A single phenylalanine sits partway along an acidic helix of the acyl carrier protein from Diutina rugosa, an aromatic ring among glutamates and aspartates. That helix and the stretch of chain after it form the site considered here, and the binder is a nanobody. Every structure and binding effect described below comes from computation, and none has been measured in a laboratory.

The target sequence is: MLSRFASLRSVAGRLAVARPAVRVMTPFRSYAVDAHAKEAAAERVFDILESYAKITDPSKITLDASFTTDLHLDSLDVAEVVMQLEEEFSIEIPDEEIDEITTVGGAVDYVLRQPDAV

The starting nanobody is: EVQLVESGGGLVQAGGSLRLSCAASGFRSRIARSYWYRQAPGKEREWVAAINQRRRAFYADSVKGRFTISRDNSKNTVYLQMNSLKPEDTAVYYCNVMRFVDYNSQEHYWGQGTQVTVSS

The predicted pose of the binder on its target:
């Protein structure tokens, strides 16, 4: 039995793949360690967003998603999400840096740059 | 090829219970998150529950306290235990899984759906 839903491809997918940025840094660096750290941080950011009451369809939470245009969060929502990020990762995000955090992936990258994030 | 197969749907009286399963195969990397959605006739598809790799679970308000999502990583299978079922829970239930594909993207995969019918 063939189901239309069983073979769906992600539409958010692979536009960046058209520019293969091959960064060959072996033996100088282990990308597996960096990738696991990024995936772990992303999972925690996704957890915050999936528990947020205004987000009713978690599949719309993608690393490319804009908080305002794709997830439909207003400025108060974004401030609340930022406060939850600060609590989750035990960091302080200065007001002037909040404006730079516009996408889910941007939030993940921001957290990864913080030396005292937990 | 990636495949998701839901099972466990059926007809049940109000107040009853069902357990749905979603078996995933063909994945080369870990499933990062798994979800259940449902779609009733004439309505939009809605999210029901999610579970991450650490087995932390999240629920829509309409099902909190009645539904439990769980996962068995050794079988790449996610479950939805549905208790205290109501006629408004009648829907086709869909499994969705997400994996990270590269440094800044992810893919979602959908199952075919399984029908749950709750009679009053």
């Amino acid at each position: 039995m063939l189901s239309r839903f069983a073979s769906l491809r992600s539409v958010a997918g692979r536009l960046a793949v058209a520019r293969p940025a091959v960064r060959v840094m072996t033996p100088f660096r282990s990308y597996a360690v960096d990738a696991h750290a990024k995936e772990a941080a992303a999972e925690r950011v996704f957890d915050i967003l999936e528990s947020y009451a205004k987000i009713t369809d978690p599949s719309k939470i993608t690393l490319d998603a804009s908080f305002t245009t794709d997830l439909h969060l207003d400025s108060l929502d974004v401030a609340e999400v930022v406060m939850q990020l600060e609590e989750e990762f035990s960091i302080e995000i200065p007001d002037e840096e909040i404006d730079e955090i516009t996408t889910v992936g941007g939030a993940v990258d921001y957290v990864l740059r913080q030396p005292d994030a937990v | 090829e990636v495949q998701l197969v839901e099972s466990g749907g059926g007809l049940v009286q109000a107040g009853g219970s069902l357990r749905l399963s979603c078996a995933a195969s063909g994945f080369r990397s870990r499933i990062a998150r798994s979800y259940w959605y449902r779609q009733a006739p004439g309505k939009e598809r809605e999210w029901v529950a999610a579970i991450n790799q650490r087995r932390r679970a999240f629920y829509a308000d309409s099902v909190k306290g009645r539904f439990t999502i769980s996962r068995d990583n050794s079988k790449n299978t996610v479950y939805l235990q549905m208790n205290s079922l109501k006629p408004e829970d009648t829907a086709v239930y869909y499994c969705n899984v997400m994996r990270f594909v590269d440094y800044n993207s992810q893919e979602h995969y959908w199952g075919q759906g399984t029908q749950v019918t709750v009679s009053s």

Residues are numbered sequentially along each chain, with no antibody numbering scheme. The starting design cannot be placed on the target with confidence. Each mutant is built from the best design so far, called the current lead, and compared with it.

What happens when three binder positions change together, glutamine 53 to arginine, serine 105 to arginine and glutamine 106 to threonine? The mutant is predicted to improve binding and becomes the current lead. It also has a credible pose. Arg53 in CDR2 forms a salt bridge with the target's Glu43. In CDR3, Thr106 rests against the target's Phe46 and Leu63 and hydrogen-bonds to the Leu63 backbone, while Arg105 only grazes Leu63. A positive charge suits an acidic helix, and threonine offers both a hydroxyl and a methyl group, but no single mutation can be credited when all three arrive together.

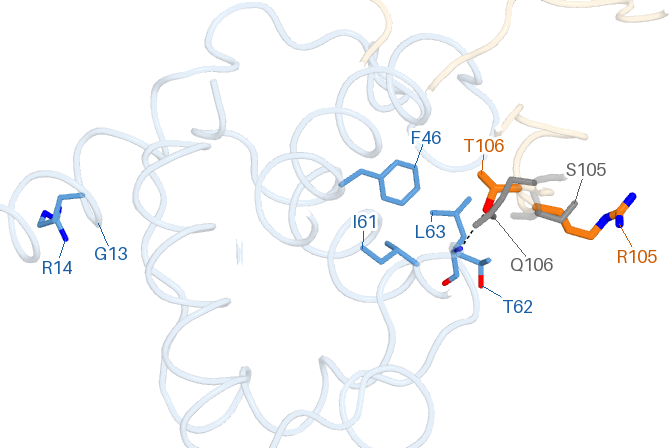
Glutamine 106 to threonine and serine 105 to arginine near the target's Phe46, Ile61, Thr62 and Leu63, with old side chains gray, new ones orange and target residues blue. Here and below, any dashes link polar atoms that lie close in one sampled model; some don't hold up in repeat predictions, and the text doesn't count them.

How does the binder respond to changing phenylalanine 100 to asparagine, in CDR3? It ranks far lower, and the mutation is dropped. Phe100 lies against the target's Glu39, Ala42 and Phe46, whereas the asparagine mutant has no reliable pose. A small polar amide is probably a poor substitute for a broad ring covering the nonpolar parts of this helix.

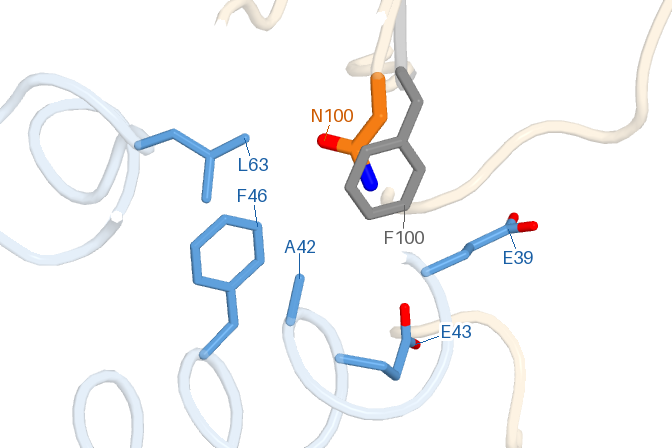
Phenylalanine 100 to asparagine, with the target's Glu39, Ala42, Glu43, Phe46 and Leu63.

And methionine 98 to leucine, in the same loop? This mutant is superior by the score and takes over as the current lead. Both side chains pack against the target's Phe46, and the binder's Thr106 loses its own contact with that ring. The contacts do not explain the gain, though leucine, being branched and less flexible, may give up less freedom when it settles against an aromatic surface.

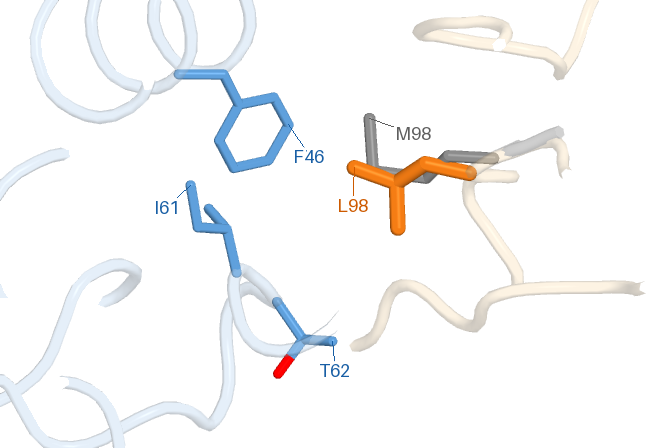
Methionine 98 to leucine, with the target's Phe46, Ile61 and Thr62.

What comes of changing tyrosine 103 to aspartate, also in CDR3? The ranking is about the same, so the current lead keeps its tyrosine. The ring leans on the target's Ala35 and Lys38, and aspartate gives up that packing, but the hydrogen bond from the binder's backbone to Lys38 survives. That bond may matter more than the ring, or a negative charge near a lysine may offset the loss.

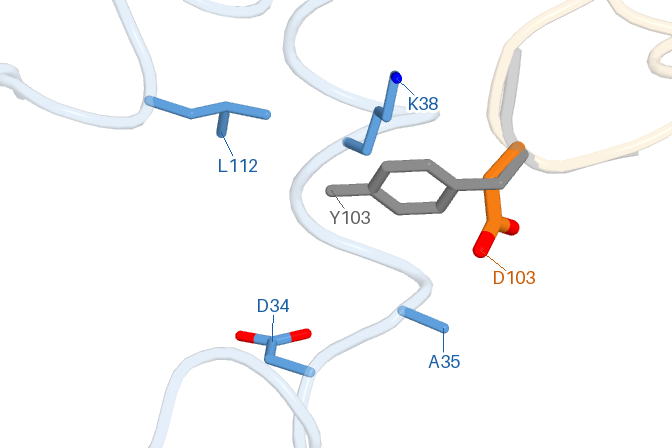
Tyrosine 103 to aspartate, with the target's Asp34, Ala35, Lys38 and Leu112.

Further along CDR3, what is the effect of histidine 108 to arginine? It is predicted to impair binding and is not kept. His108 hydrogen-bonds to the backbone of the target's Ser59 and Ile61 and sits against Ser59. With arginine, the complex can no longer be modelled confidently. Arginine has hydrogen bonds to offer, but its greater length may put them in the wrong place, since backbone partners cannot swing to meet a side chain.

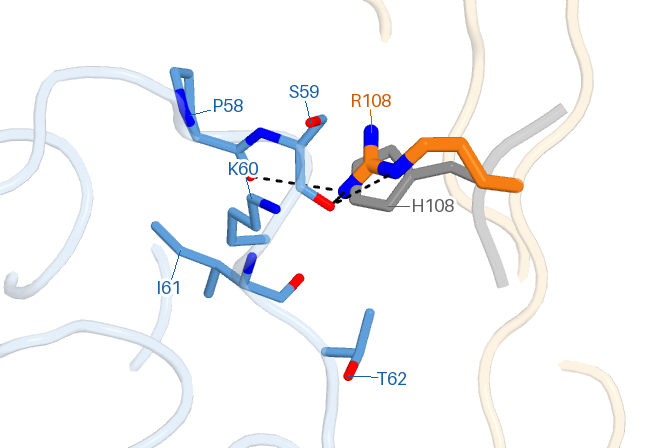
Histidine 108 to arginine, beside target residues Pro58 through Thr62.

What about histidine 108 to alanine? The mutant is far inferior by the score, and histidine stays. A methyl group cannot make the hydrogen bonds to the target's Ser59 and Ile61, and again no dependable pose emerges. Since shortening the side chain also hurts, the trouble with arginine is unlikely to be crowding alone. The histidine seems to contribute something of its own.

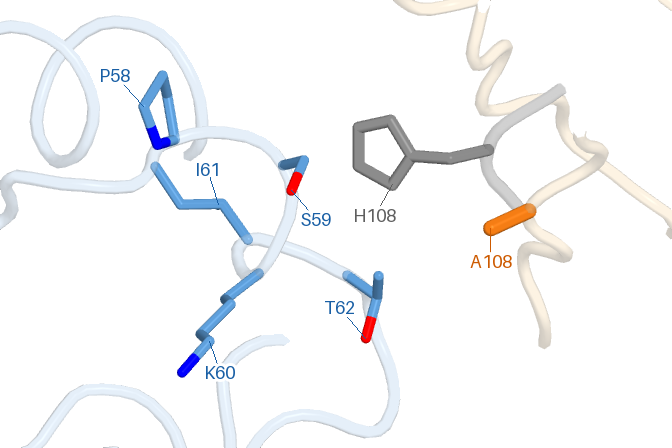
Histidine 108 to alanine, with the target's Pro58, Ser59, Lys60, Ile61 and Thr62.

Turning to CDR1, how does arginine 33 to alanine fare? It ranks much lower and is set aside. Arg33 makes salt bridges with the target's Asp47 and Glu50 and packs against Phe46 and Glu50, while the alanine mutant has no well-defined placement. Arginine appears to do two jobs here, pairing its charged tip with acids and laying its long side chain against the helix. Alanine removes both, so their shares cannot be separated.

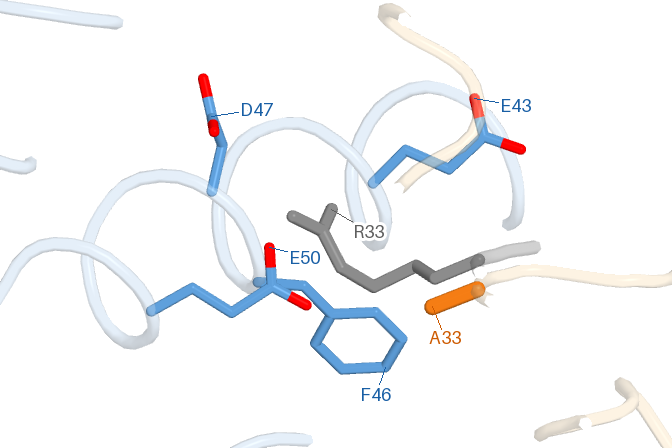
Arginine 33 to alanine, with the target's Glu43, Phe46, Asp47 and Glu50.

What does histidine 108 to lysine do? The prediction is for greatly impaired binding, and the current lead stands. The bonds to the backbone of the target's Ser59 and Ile61 give way to an uncertain pose. Lysine, like arginine, is long, flexible and positively charged, so simply carrying a positive charge toward an acidic target does not seem to satisfy this position.

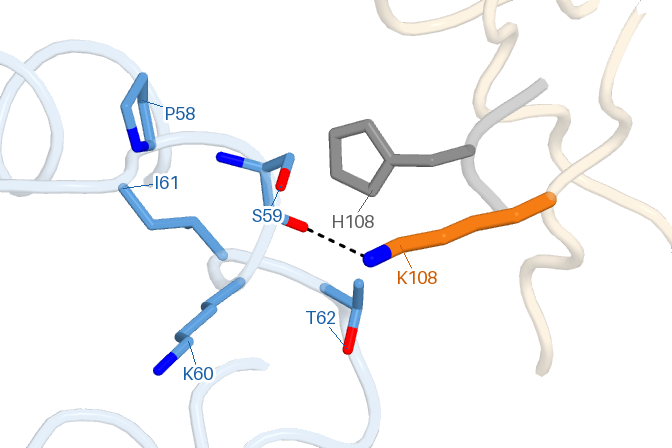
Histidine 108 to lysine, next to the target's Pro58 through Thr62.

How does the design respond to alanine 32 to proline, in CDR1? It is essentially level by the score, and alanine is retained. Ala32 touches the target's Phe46, while proline makes no lasting contact. Around it, the binder's Arg33 gains a salt bridge to Glu43, Asn52 packs against Glu43, and Arg53 trades its salt bridge with that residue for a backbone hydrogen bond. The binder's Arg30 loses its salt bridge to Glu39, and Arg33 stops packing on Glu50. These gains and losses plausibly cancel.

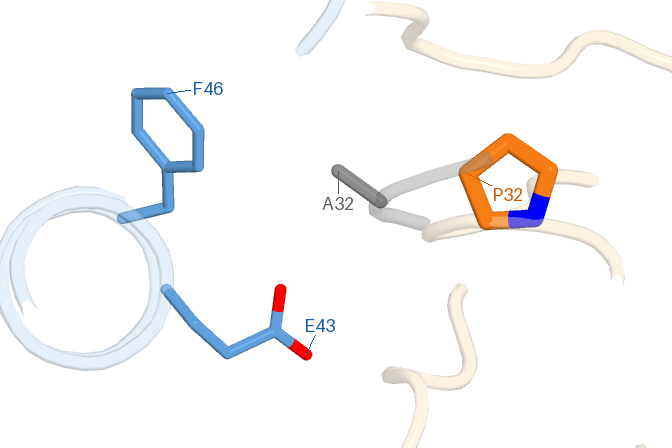
Alanine 32 to proline, with the target's Glu43 and Phe46.

In CDR2, what follows from phenylalanine 58 to arginine? This mutant ranks far higher and is the new current lead. Phe58 lies against the target's Asp47, placing a nonpolar ring beside a carboxylate. Arg58 instead hydrogen-bonds to the backbone of Glu50, and the binder's Arg33 gains a salt bridge with Glu43. Arg58 forms no salt bridge itself, so the benefit may come from its hydrogen bond, a better overall charge match and a better-seated Arg33. Compare Phe100: the same kind of ring appears valuable over a nonpolar patch and less suitable beside an acid.

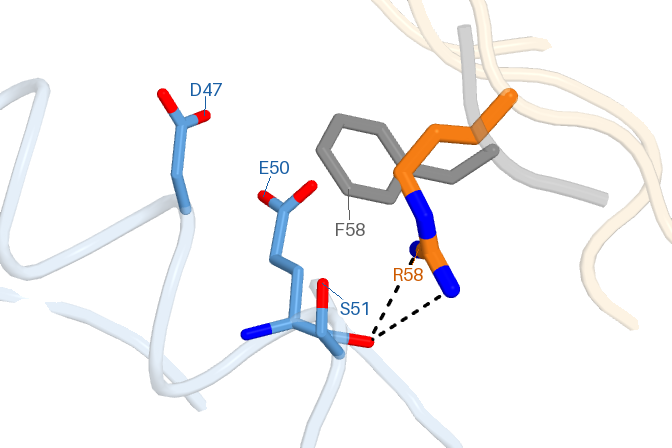
Phenylalanine 58 to arginine, with the target's Asp47, Glu50 and Ser51.

How does histidine 108 to tryptophan compare? It is inferior by a wide margin in the score and is discarded. In the current lead, His108 hydrogen-bonds to the backbone of the target's Pro58, Ser59 and Ile61. Tryptophan packs against Pro58 and Ser59 but makes none of those bonds, and the binder's Trp110 loses contact with Ser59. Taken with arginine, alanine and lysine, this suggests that the position needs histidine's particular combination of compact shape and well-placed nitrogens.

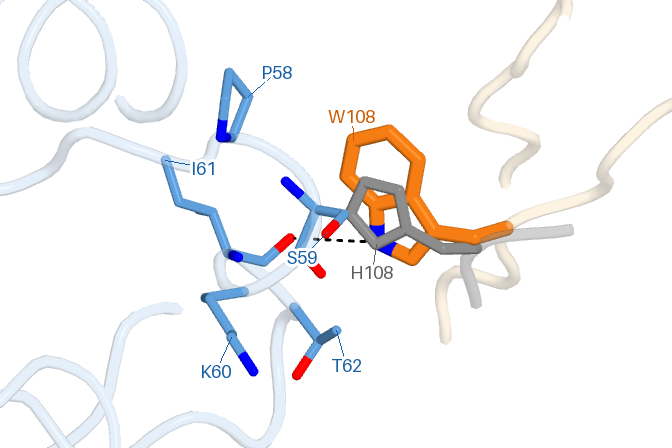
Histidine 108 to tryptophan, alongside target residues Pro58 through Thr62.

Back in CDR1, what is the result of tyrosine 35 to asparagine? Binding is predicted to be much impaired, so tyrosine remains. Tyr35 hydrogen-bonds to the target's Glu50 and packs against Glu50 and Pro58, spanning the helix and the segment beyond it. Asparagine holds no steady contact, probably because it is too short. Although the binder's Ala32 picks up a contact with Phe46, Arg33 loses its salt bridge to Glu43 and His108 loses its bonds to Pro58 and Ile61. Tyr35 may therefore help position other parts of the interface.

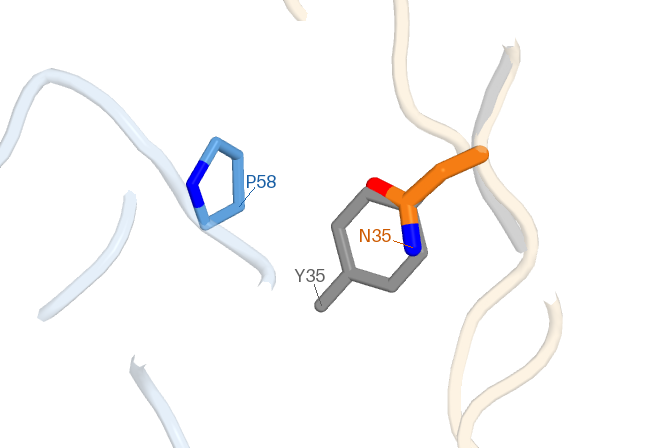
Tyrosine 35 to asparagine near the target's Pro58, with the old binder laid onto the new pose.

What about asparagine 52 to histidine, in CDR2? The mutant ranks lower and is not carried forward. Asn52 just brushes the target's Glu43 and Asp47, and histidine brushes only Asp47. The clearer change is next door, where the binder's Arg53 loses a salt bridge with Glu39 and its packing against Glu43. The bulkier ring may displace that arginine, which shows how a residue with little contact of its own can still matter.

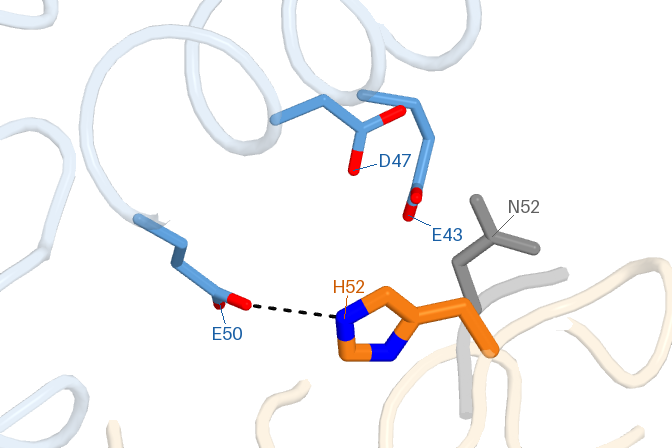
Asparagine 52 to histidine, with the target's Glu43, Asp47 and Glu50.

And tyrosine 35 to aspartate? By the score it is far inferior, and the current lead is unchanged. Like asparagine, aspartate fails to maintain the contacts with the target's Glu50 and Pro58. The binder's Arg33 loses its salt bridges to Glu43 and Asp47 and its packing on Phe46. The binder's Ala32 gains contact with Phe46, while its Arg54 comes against the like-charged Arg44 of the target. Repulsion from the acidic helix may contribute, but neutral asparagine also does badly, so the loss of tyrosine's ring and reach is the likelier shared cause.

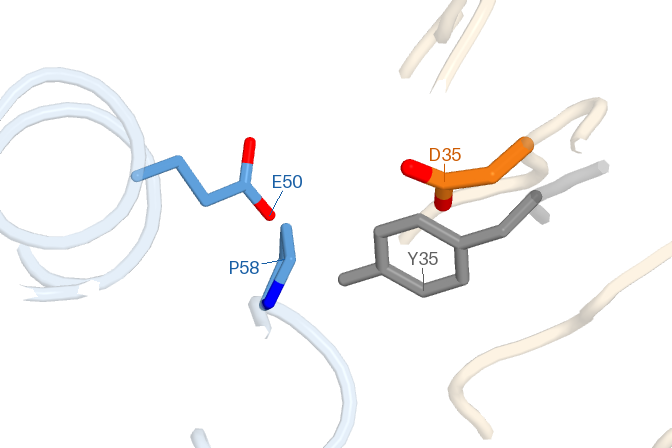
Tyrosine 35 to aspartate, with the target's Glu50 and Pro58.

What happens when CDR3 receives leucine 98 to phenylalanine, phenylalanine 100 to asparagine and threonine 106 to serine at once? The combination ranks far lower, and none of the three is kept. Phe98 still packs on the target's Phe46, and Ser106 preserves both the packing and the backbone hydrogen bond at Leu63. Phe100 covers Glu39, Ala42 and Leu63 in the current lead, but Asn100 only skims Glu39 and Leu63. The binder's Arg53 also loses its packing against Glu43. Asn100 is the likeliest cause, given its large penalty alone in an earlier lead, though the other two mutations cannot be judged separately.

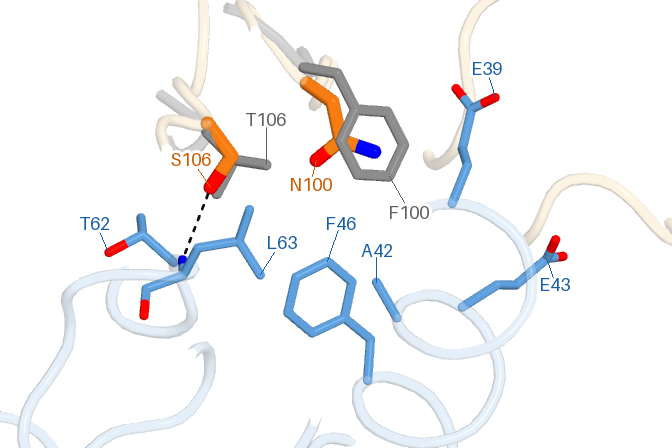
Phenylalanine 100 to asparagine and threonine 106 to serine, with the target's Glu39, Ala42, Phe46, Thr62 and Leu63.

What does arginine 105 to lysine do in CDR3? It is predicted to leave binding about unchanged, and arginine stays. Arg105 makes only glancing contact with the target's Leu63, and lysine is similarly loose against Leu63 and Asp64. Exchanging one long positive side chain for another seems to matter little at the rim of the interface.

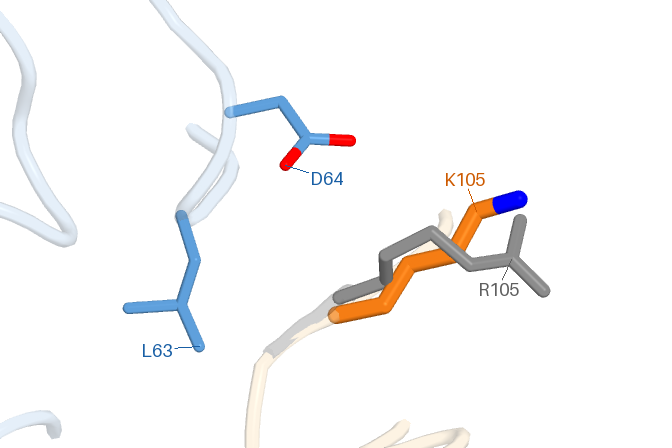
Arginine 105 to lysine, with the target's Leu63 and Asp64.

The best design overall is the lead established by phenylalanine 58 to arginine. It also carries glutamine 53 to arginine, methionine 98 to leucine, serine 105 to arginine and glutamine 106 to threonine. It ranks far higher than the starting nanobody, and its interface is predicted with confidence.

Its sequence is: EVQLVESGGGLVQAGGSLRLSCAASGFRSRIARSYWYRQAPGKEREWVAAINRRRRARYADSVKGRFTISRDNSKNTVYLQMNSLKPEDTAVYYCNVLRFVDYNRTEHYWGQGTQVTVSS

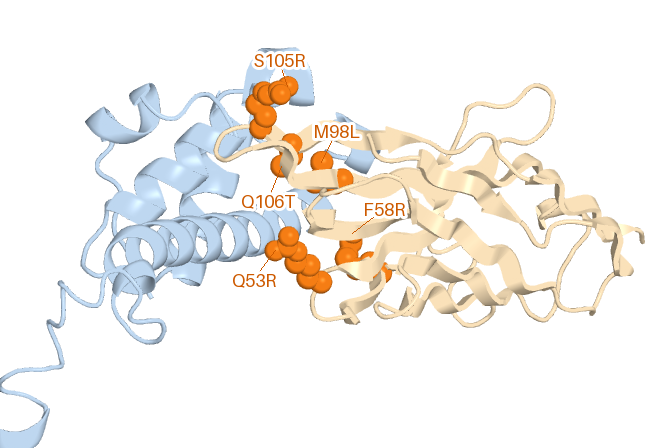
The whole final complex, with the target pale blue, the binder pale orange and the side chains that differ from the start as orange spheres.

Along the target's acidic helix, the predictions favor arginines. The binder's Arg33 pairs with Glu43, Asp47 and Glu50, Arg53 with Glu39 and Glu43, and Arg30 with Glu39, while Arg58 bonds to the Glu50 backbone. The nonpolar patch beside these acids calls for hydrophobic cover, with the binder's Leu98 against Phe46 and Phe100 over Ala42 and Leu63.

From the target's Asp57 to Leu63, the predictions favor accurately placed hydrogen bonds, mostly to backbone. The binder's His108 is the clearest case, joined by Thr106 and the framework's Tyr37, with packing from Trp47 and Trp110. The binder's Tyr35 links this region to the helix and appears to need a long aromatic side chain.

Binder positions 32, 103 and 105 each tolerate the one alternative compared with the lead. The predictions argue against stripping the side chain from Arg33, putting small polar residues at 35 or 100, enlarging Asn52 to histidine, or replacing His108 with anything smaller, bulkier or longer.